# Reading a nanobody interface with a bacterial DUF5666 protein

The starting design is a 121-residue nanobody (VHH) that sits on a loop-rich surface of a bacterial DUF5666 domain-containing protein. All structures and binding outcomes here are computed predictions, not laboratory measurements.

Target sequence: MRRALAIASALILPSAAFAHHSAIRFDLTIRDNRVSGIVKEWEPANPHTKIVLEITDEKGTRDVEFEGHSRNNYYRGGWRDGMVKVGDKITLIAAPTRDGSDGGYALGVITADGTRF

Starting nanobody: QVQLVESGGGLVQAGGSLRLSCAASGFTGIILVRYWYRQAPGKEREWVAAIDVDTGITRYADSVKGRFTISRDNAKNTVYLQMNSLKPEDTAVYYCNVLSLDELDELEEYWGQGTQVTVSA

Structure prediction before any mutation:
């Protein structure tokens, strides 16, 4: 068993904390959050893709940065060059930040033509 | 080789119960979150439940809150979905899904093959 039975968000387990550093700021249990916007940046990369959407909601119109799966992971999920372009309207299945700030982790992408990866 | 094996599906009358299991093996990365999804014929696959492996926090889709419970048995590396008060609308193929973190700081998703649940009126 790799995990100690220690409880506490305030007491980060040494190995778990290192392994989960980039993901710790997102609530990965939330899978039903959808965020739509106009693509301003799409930069597929390993280990994480950079995604910037222009979003309009009750807070106004603004650019919001999301972290996404690696280029390799999206490719295995069906993504190919050209599917996401600046100016497209897309929807992210996005795990939100734990503190409620802008951003999230794109666990899935629905393209302008409805393709999902 | 990573494997996720669902079991426990079947035919049940409305109002009845089933318990699904998903046994995980062969993972070299760190499992972060375990999920259940379902897909009814002609519909999109929809998320049902999640459990965070570290914190134990559970979440449920609104359509199943109060009726379904996700739980984990660490000794068996298995998660369960206890489904009570089943309705015909719960008829679907149920899938388990794992989000893991590999040594390259990449998140990876793995899916089981699914188990059929059919709820008769």
């Amino acid at each position: 068993m790799r995990r100690a039975l220690a409880i506490a968000s305030a007491l980060i387990l040494p190995s778990a904390a290192f392994a989960h550093h980039s993901a710790i700021r997102f609530d990965l249990t939330i899978r039903d959050n959808r965020v739509s916007g106009i693509v301003k940046e799409w930069e597929p990369a390993n280990p994480h893709t950079k995604i910037v959407l222009e979003i309009t909601d009750e807070k106004g119109t603004r650019d919001v940065e999301f972290e996404g799966h690696s280029r390799n992971n999206y490719y295995r999920g069906g993504w190919r060059d050209g599917m996401v372009k600046v100016g497209d309207k897309i929807t992210l299945i996005a795990a939100p930040t734990r503190d409620g700030s802008d951003g999230g982790y794109a666990l899935g992408v629905i393209t302008a033509d409805g393709t999902r990866f | 080789q990573v494997q996720l094996v669902e079991s426990g599906g079947g035919l049940v009358q409305a109002g009845g119960s089933l318990r699904l299991s998903c046994a995980a093996s062969g993972f070299t990365g760190i499992i972060l979150v375990r999920y259940w999804y379902r897909q009814a014929p002609g519909k999109e696959r929809e998320w049902v439940a999640a459990i965070d492996v570290d914190t134990g926090i559970t979440r449920y889709a609104d359509s199943v809150k109060g009726r379904f419970t996700i739980s984990r048995d660490n000794a068996k590396n298995t998660v369960y979905l206890q489904m009570n008060s089943l309705k015909p609308e719960d008829t679907a193929v149920y899938y388990c899904n794992v989000l893991s973190l590999d040594e390259l700081d990449e998140l990876e998703e793995y899916w089981g093959q699914g188990t059929q649940v059919t709820v008769s009126a």

Numbering runs sequentially along each chain and follows no antibody scheme.

The binder gathers around the target loop from Asp27 to Asp32. Binder Val33, Leu99 and Leu107 lie against target Leu28, while binder Tyr35, Tyr37 and Glu109 make polar contacts with target Arg31. Binder Glu44, Asp52, Arg59 and Glu108 form salt bridges with target Arg116, Arg98, Asp27 and Arg76, respectively.

Each variant is built on and compared with the best design so far, called the baseline. Its mutations carry forward only if it becomes the new baseline.

## L99F and E106P

On this prediction, L99F with E106P would make binding much weaker. In CDR3, Phe99 keeps the contact with target Leu28 and adds target Tyr105. Binder Glu106 lies against target Pro47 and hydrogen-bonds to Ser70, whereas proline meets only target His48. The binder shifts, and its Leu107 loses its hydrophobic contacts. Proline may distort the loop, but either mutation could be responsible.

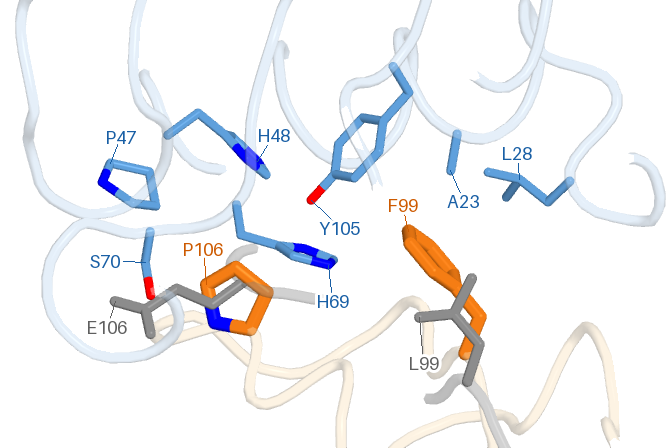
L99F and E106P, with old side chains in gray, new ones in orange, and target residues including Leu28, His48, Ser70 and Tyr105 in blue. Dashes in these pictures mark polar contacts in a single prediction; a bond that most other predictions lack is treated as absent in the text.

## L32Y

The binder with L32Y is expected to hold the target less tightly than the baseline does. Leu32 in CDR1 rests against target His20; tyrosine meets target Ala23 and Leu28 instead, and the binder resettles. Its polar hydroxyl may suit this nonpolar patch poorly.

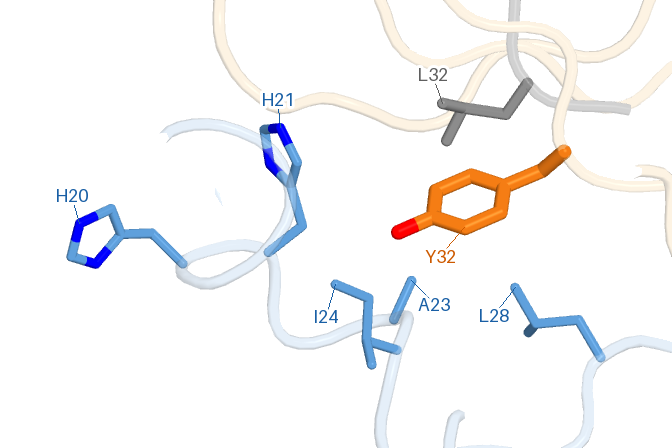
L32Y with target His20, Ala23 and Leu28.

## Y35F and V53T

The predicted effect of Y35F with V53T on binding is about neutral. Binder Tyr35 hydrogen-bonds to target Arg31 and the backbone of Leu28. Phenylalanine lacks the necessary hydroxyl, but its ring lies against target Thr29 and Arg31 as the binder moves, which may compensate. Binder position 53 has no lasting target contact with either side chain.

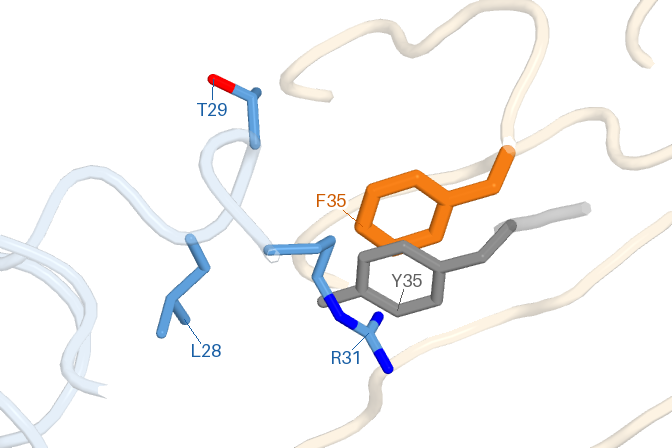
Y35F with target Leu28, Thr29 and Arg31.

## L107Y

In the L107Y variant, modelled recognition of the target roughly equals that of the baseline. This CDR3 residue exchanges target Leu28 for His48, keeping its contact with target Tyr105 and its backbone hydrogen bond to Asn73. With some repositioning, one bulky side chain seems able to stand in for another.

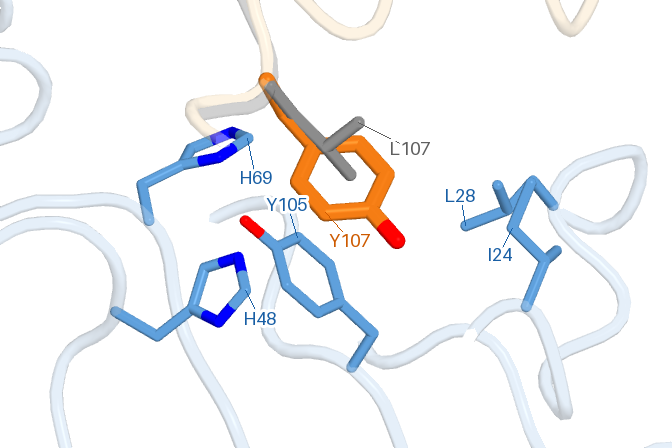
L107Y with target Leu28, His48 and Tyr105.

## L32F and N97S

On this prediction, L32F with N97S would leave binding about the same. Like tyrosine, binder Phe32 leaves target His20 for Leu28. Binder Asn97 only grazes target Arg31, and serine makes no stable contact. The contrast with L32Y fits the idea of an unwelcome hydroxyl, though the second mutation prevents a clean comparison.

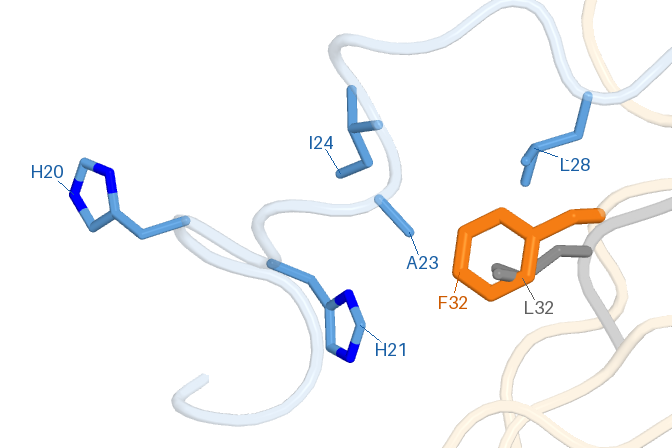
L32F with target His20, Ala23 and Leu28.

## R59K

The binder with R59K is expected to bind about as avidly as the baseline. Although the binder adjusts its position, lysine reproduces what arginine does in CDR2: a salt bridge to target Asp27, a hydrogen bond to Thr29, and packing against Thr29 and Ile30. Either long, positive side chain appears to serve.

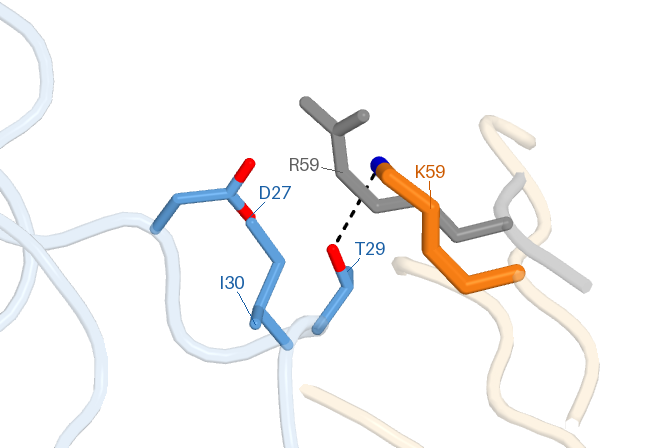
R59K with target Asp27, Thr29 and Ile30.

## L101W and D105Y

The computed effect of L101W with D105Y is a reduction in binding. Binder Leu101 touches target Ala19 and His20, while tryptophan retains only Ala19. Binder Asp105 hydrogen-bonds to target Ser22 and, through its backbone, His48; tyrosine merely brushes target Pro47. These larger CDR3 side chains engage less of the target, which plausibly explains their joint cost.

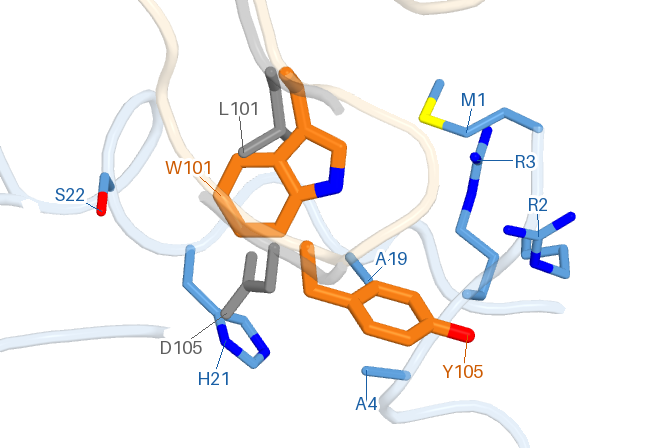
L101W and D105Y with target residues including Ala19, His21 and Ser22.

## D54E and N97H

With D54E and N97H, predicted recognition improves, and this variant becomes the baseline. Binder His97 hydrogen-bonds to target Arg31, which asparagine scarcely reaches. The binder also resettles, and its Glu109 gains a hydrogen bond to target His69. Position 54 in CDR2 has no persistent contact before or after, so His97 is the likelier contributor, but neither mutation is tested alone.

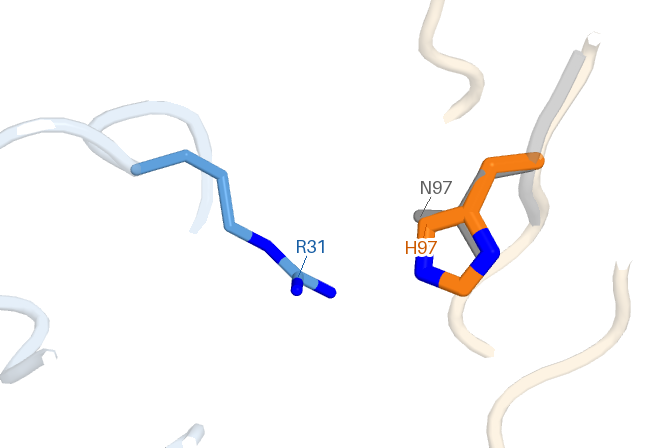
N97H with target Arg31.

## R59Q and L107E

On this prediction, R59Q with L107E would make binding much weaker. No reliable placement of the binder emerges, so only the old contacts can guide us. Glutamine removes the charge that pairs with target Asp27. Glutamate introduces a charge where binder Leu107 now nestles among target Ala23, Leu28 and Tyr105. Either could be costly.

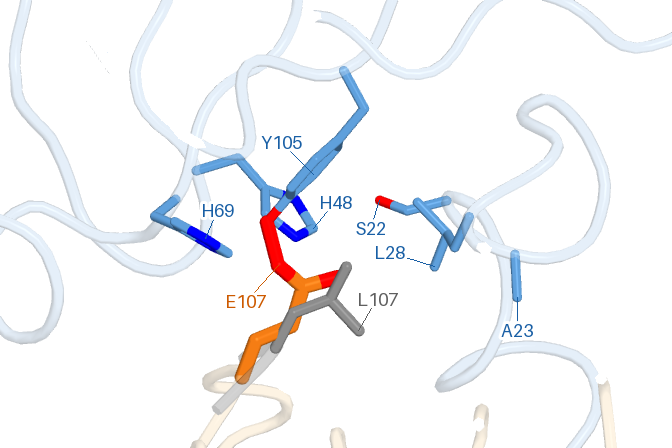
L107E with target Ala23, Leu28 and Tyr105.

## Y35F and E106D

The binder with Y35F and E106D is expected to bind less avidly than the baseline. Binder Phe35 again forfeits the hydroxyl's hydrogen bonds. The shorter Asp106 still bonds to target Ser70 but loses packing there and at Pro47, while binder Leu107 leaves target Ala23 and Leu28. The earlier tolerance of Y35F casts suspicion on E106D, although the baseline has since changed.

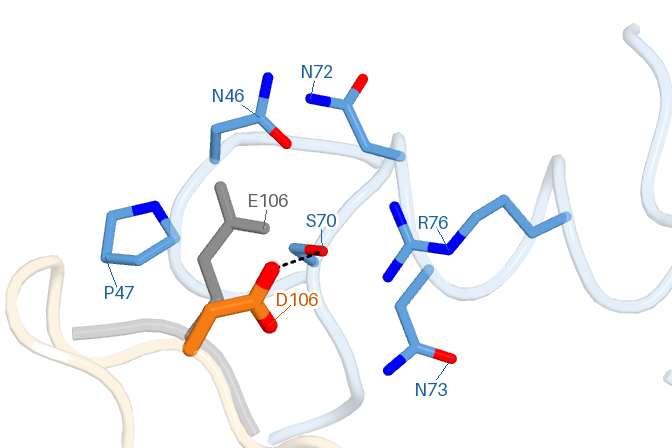
E106D with target Pro47, Ser70 and Asn73.

## H97Q

Judged against the baseline, the predicted effect of H97Q is essentially neutral. Glutamine keeps the hydrogen bond to target Arg31. Both glutamine and histidine reach farther than asparagine, suggesting that a polar group at this distance matters more than a ring. The baseline keeps His97.

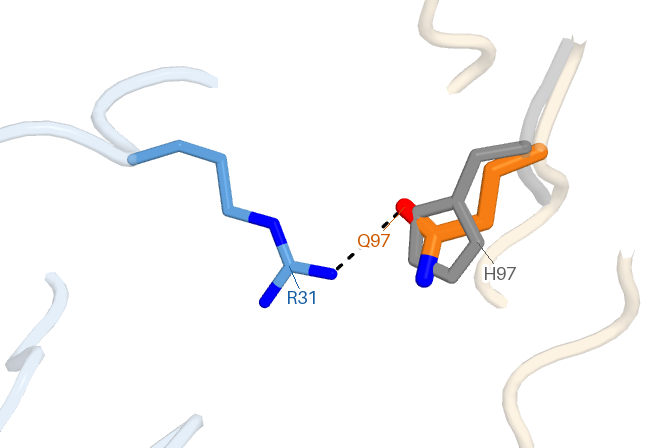
H97Q with target Arg31.

## A50E and L107H

With A50E and L107H, modelled recognition is far poorer than in the baseline. The complex is too uncertain for its new contacts to be read. Ala50 in CDR2 sits against target Thr29, where a long, charged side chain may not fit. Histidine at binder position 107 may also be too polar for the patch that leucine covers.

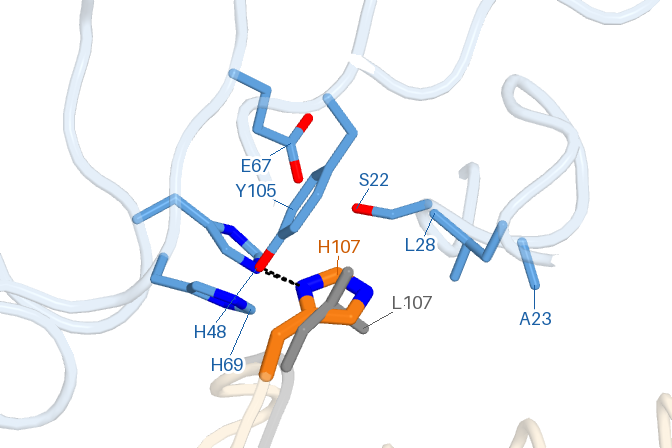
L107H with target Ala23, Leu28 and Tyr105.

## L101E

On this prediction, L101E would make binding stronger, and it carries forward. In the baseline, binder Leu101 no longer has a stable target contact. Glutamate hydrogen-bonds to both the side chain and backbone of target Ser22, so the gain probably comes from giving an idle CDR3 position a polar partner.

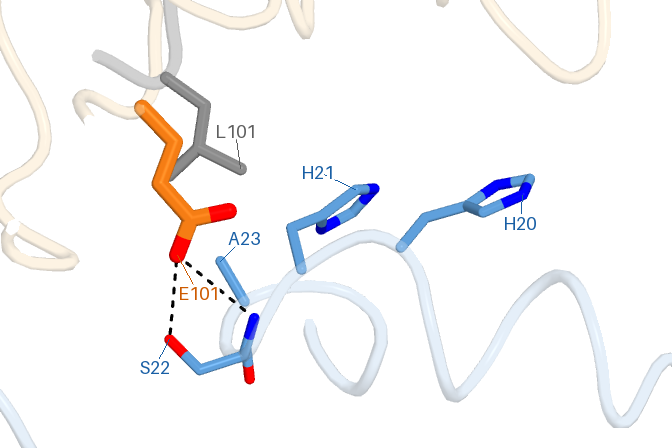
L101E with target His21, Ser22 and Ala23.

## Y35N and R59H

The binder with Y35N and R59H is expected to bind far less avidly than the baseline, and its position on the target is unresolved. Asparagine lacks the ring that binder Tyr35 lays against target Arg31. Histidine is shorter than binder Arg59 and mostly uncharged, so it probably cannot keep the salt bridge to target Asp27. Their separate costs are unknown.

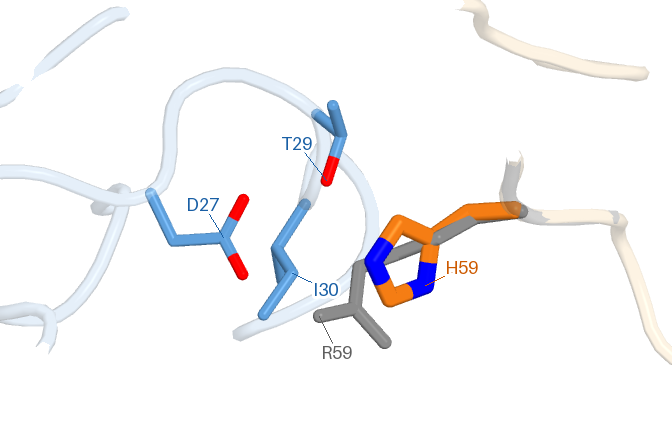
R59H, laid onto the earlier design's pose, with target Asp27, Thr29 and Ile30.

## V33M and L104V

The computed effect of V33M with L104V is a large reduction in binding. Yet binder Met33 touches target Leu28 and Thr29 just as valine does, and binder position 104 only skims target Pro47 either way. Binder Asp105 loses its contact with Pro47, but the contacts do not explain so large a drop.

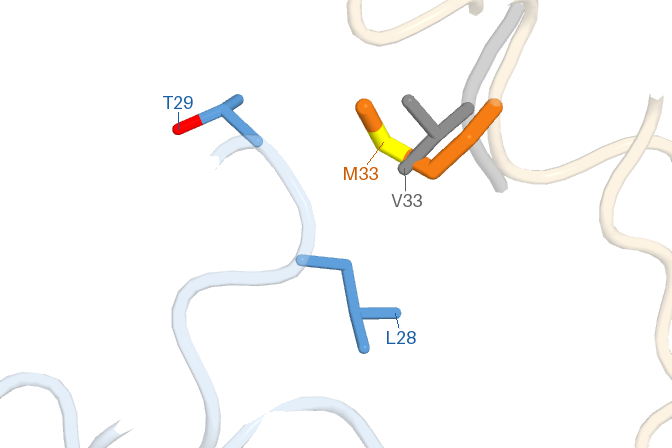
V33M with target Leu28 and Thr29.

## E101I and E108N

With E101I and E108N, predicted recognition improves, giving a new baseline. Binder Ile101 trades the hydrogen bonds to target Ser22 for packing against His21. Binder Asn108 keeps glutamate's hydrogen bond to target Asn73 but loses the salt bridge to Arg76. Meanwhile, binder Asp105 picks up a hydrogen bond to target Ser22, and binder Tyr37 settles against target Arg31. These gains may outweigh the losses, with the credit belonging to the pair.

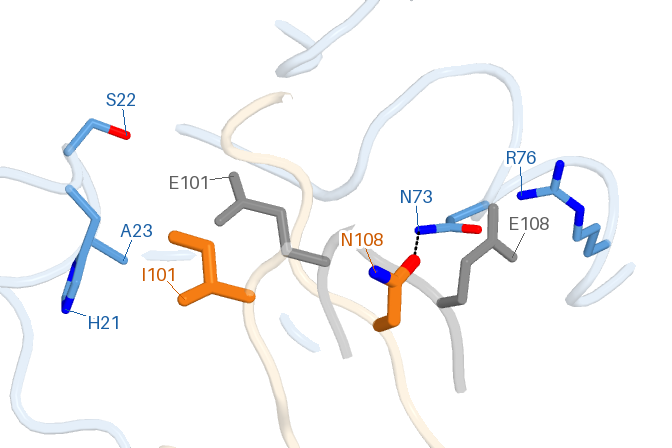
E101I and E108N with target His21, Ser22, Asn73 and Arg76.

## E109Q

On this prediction, E109Q would make binding much weaker. Glutamine has nearly the shape of glutamate and still hydrogen-bonds to target His69, but the salt bridge to target Arg31 disappears. So does packing against His69, between binder Tyr37 and target Arg31, and between binder Leu99 and target Leu107. The negative charge probably helps organize this whole region.

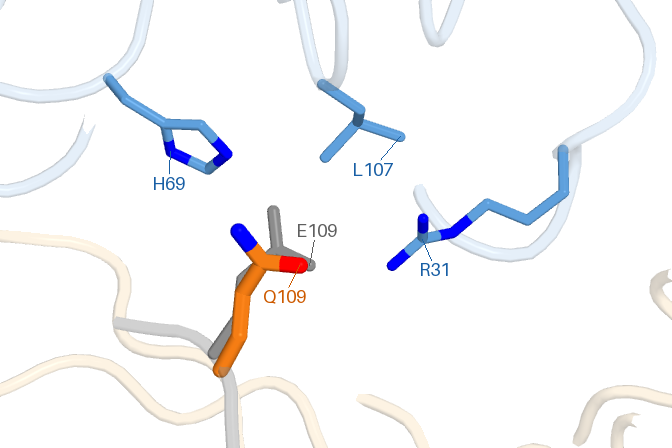
E109Q with target Arg31, His69 and Leu107.

## I30M

The binder with I30M is expected to bind about as well as the baseline. Ile30 in CDR1 leans on target Phe18, whereas methionine only brushes target His21. Binder Tyr37 also loses its packing against target Arg31. Neither lost contact appears essential, and the baseline keeps isoleucine.

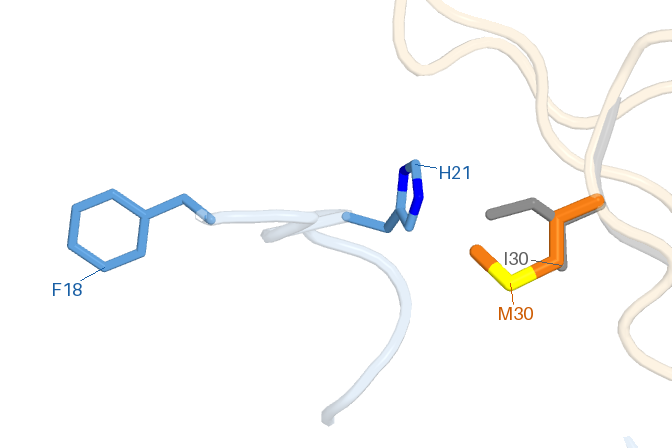
I30M with target Phe18 and His21.

## The resulting design

The best design carries D54E, N97H, L101I and E108N relative to the start. Its predicted binding is far better than that of the starting nanobody, and its interface is modelled with confidence.

Final sequence: QVQLVESGGGLVQAGGSLRLSCAASGFTGIILVRYWYRQAPGKEREWVAAIDVETGITRYADSVKGRFTISRDNAKNTVYLQMNSLKPEDTAVYYCHVLSIDELDELNEYWGQGTQVTVSA

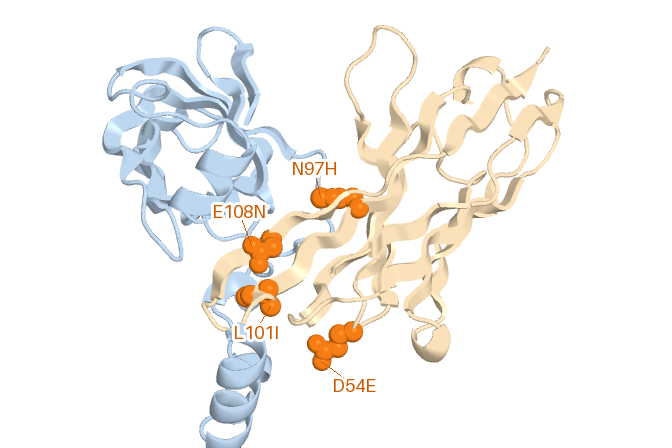
The whole final complex, with the target in pale blue, the binder in pale orange, and side chains that differ from the start as orange spheres.

## What this target wants from a binder

The predictions favor surrounding target Arg31 with a negative charge at binder position 109, a hydrogen-bonding histidine or glutamine at 97, and an aromatic ring at 35, most safely tyrosine. Opposite target Asp27, they favor arginine or lysine at binder position 59.

Against target Tyr105, binder position 107 accepts leucine or tyrosine. Position 101 does well when it engages target His21 or Ser22, through isoleucine or glutamate respectively. Alongside Ile101, position 108 needs no charge.

The predictions argue most directly against neutralizing binder Glu109 or placing tyrosine at 32. On the less certain evidence of paired mutations, they also favor keeping binder Val33, Ala50, Leu99, Asp105 and Glu106, and avoiding glutamate or histidine at 107.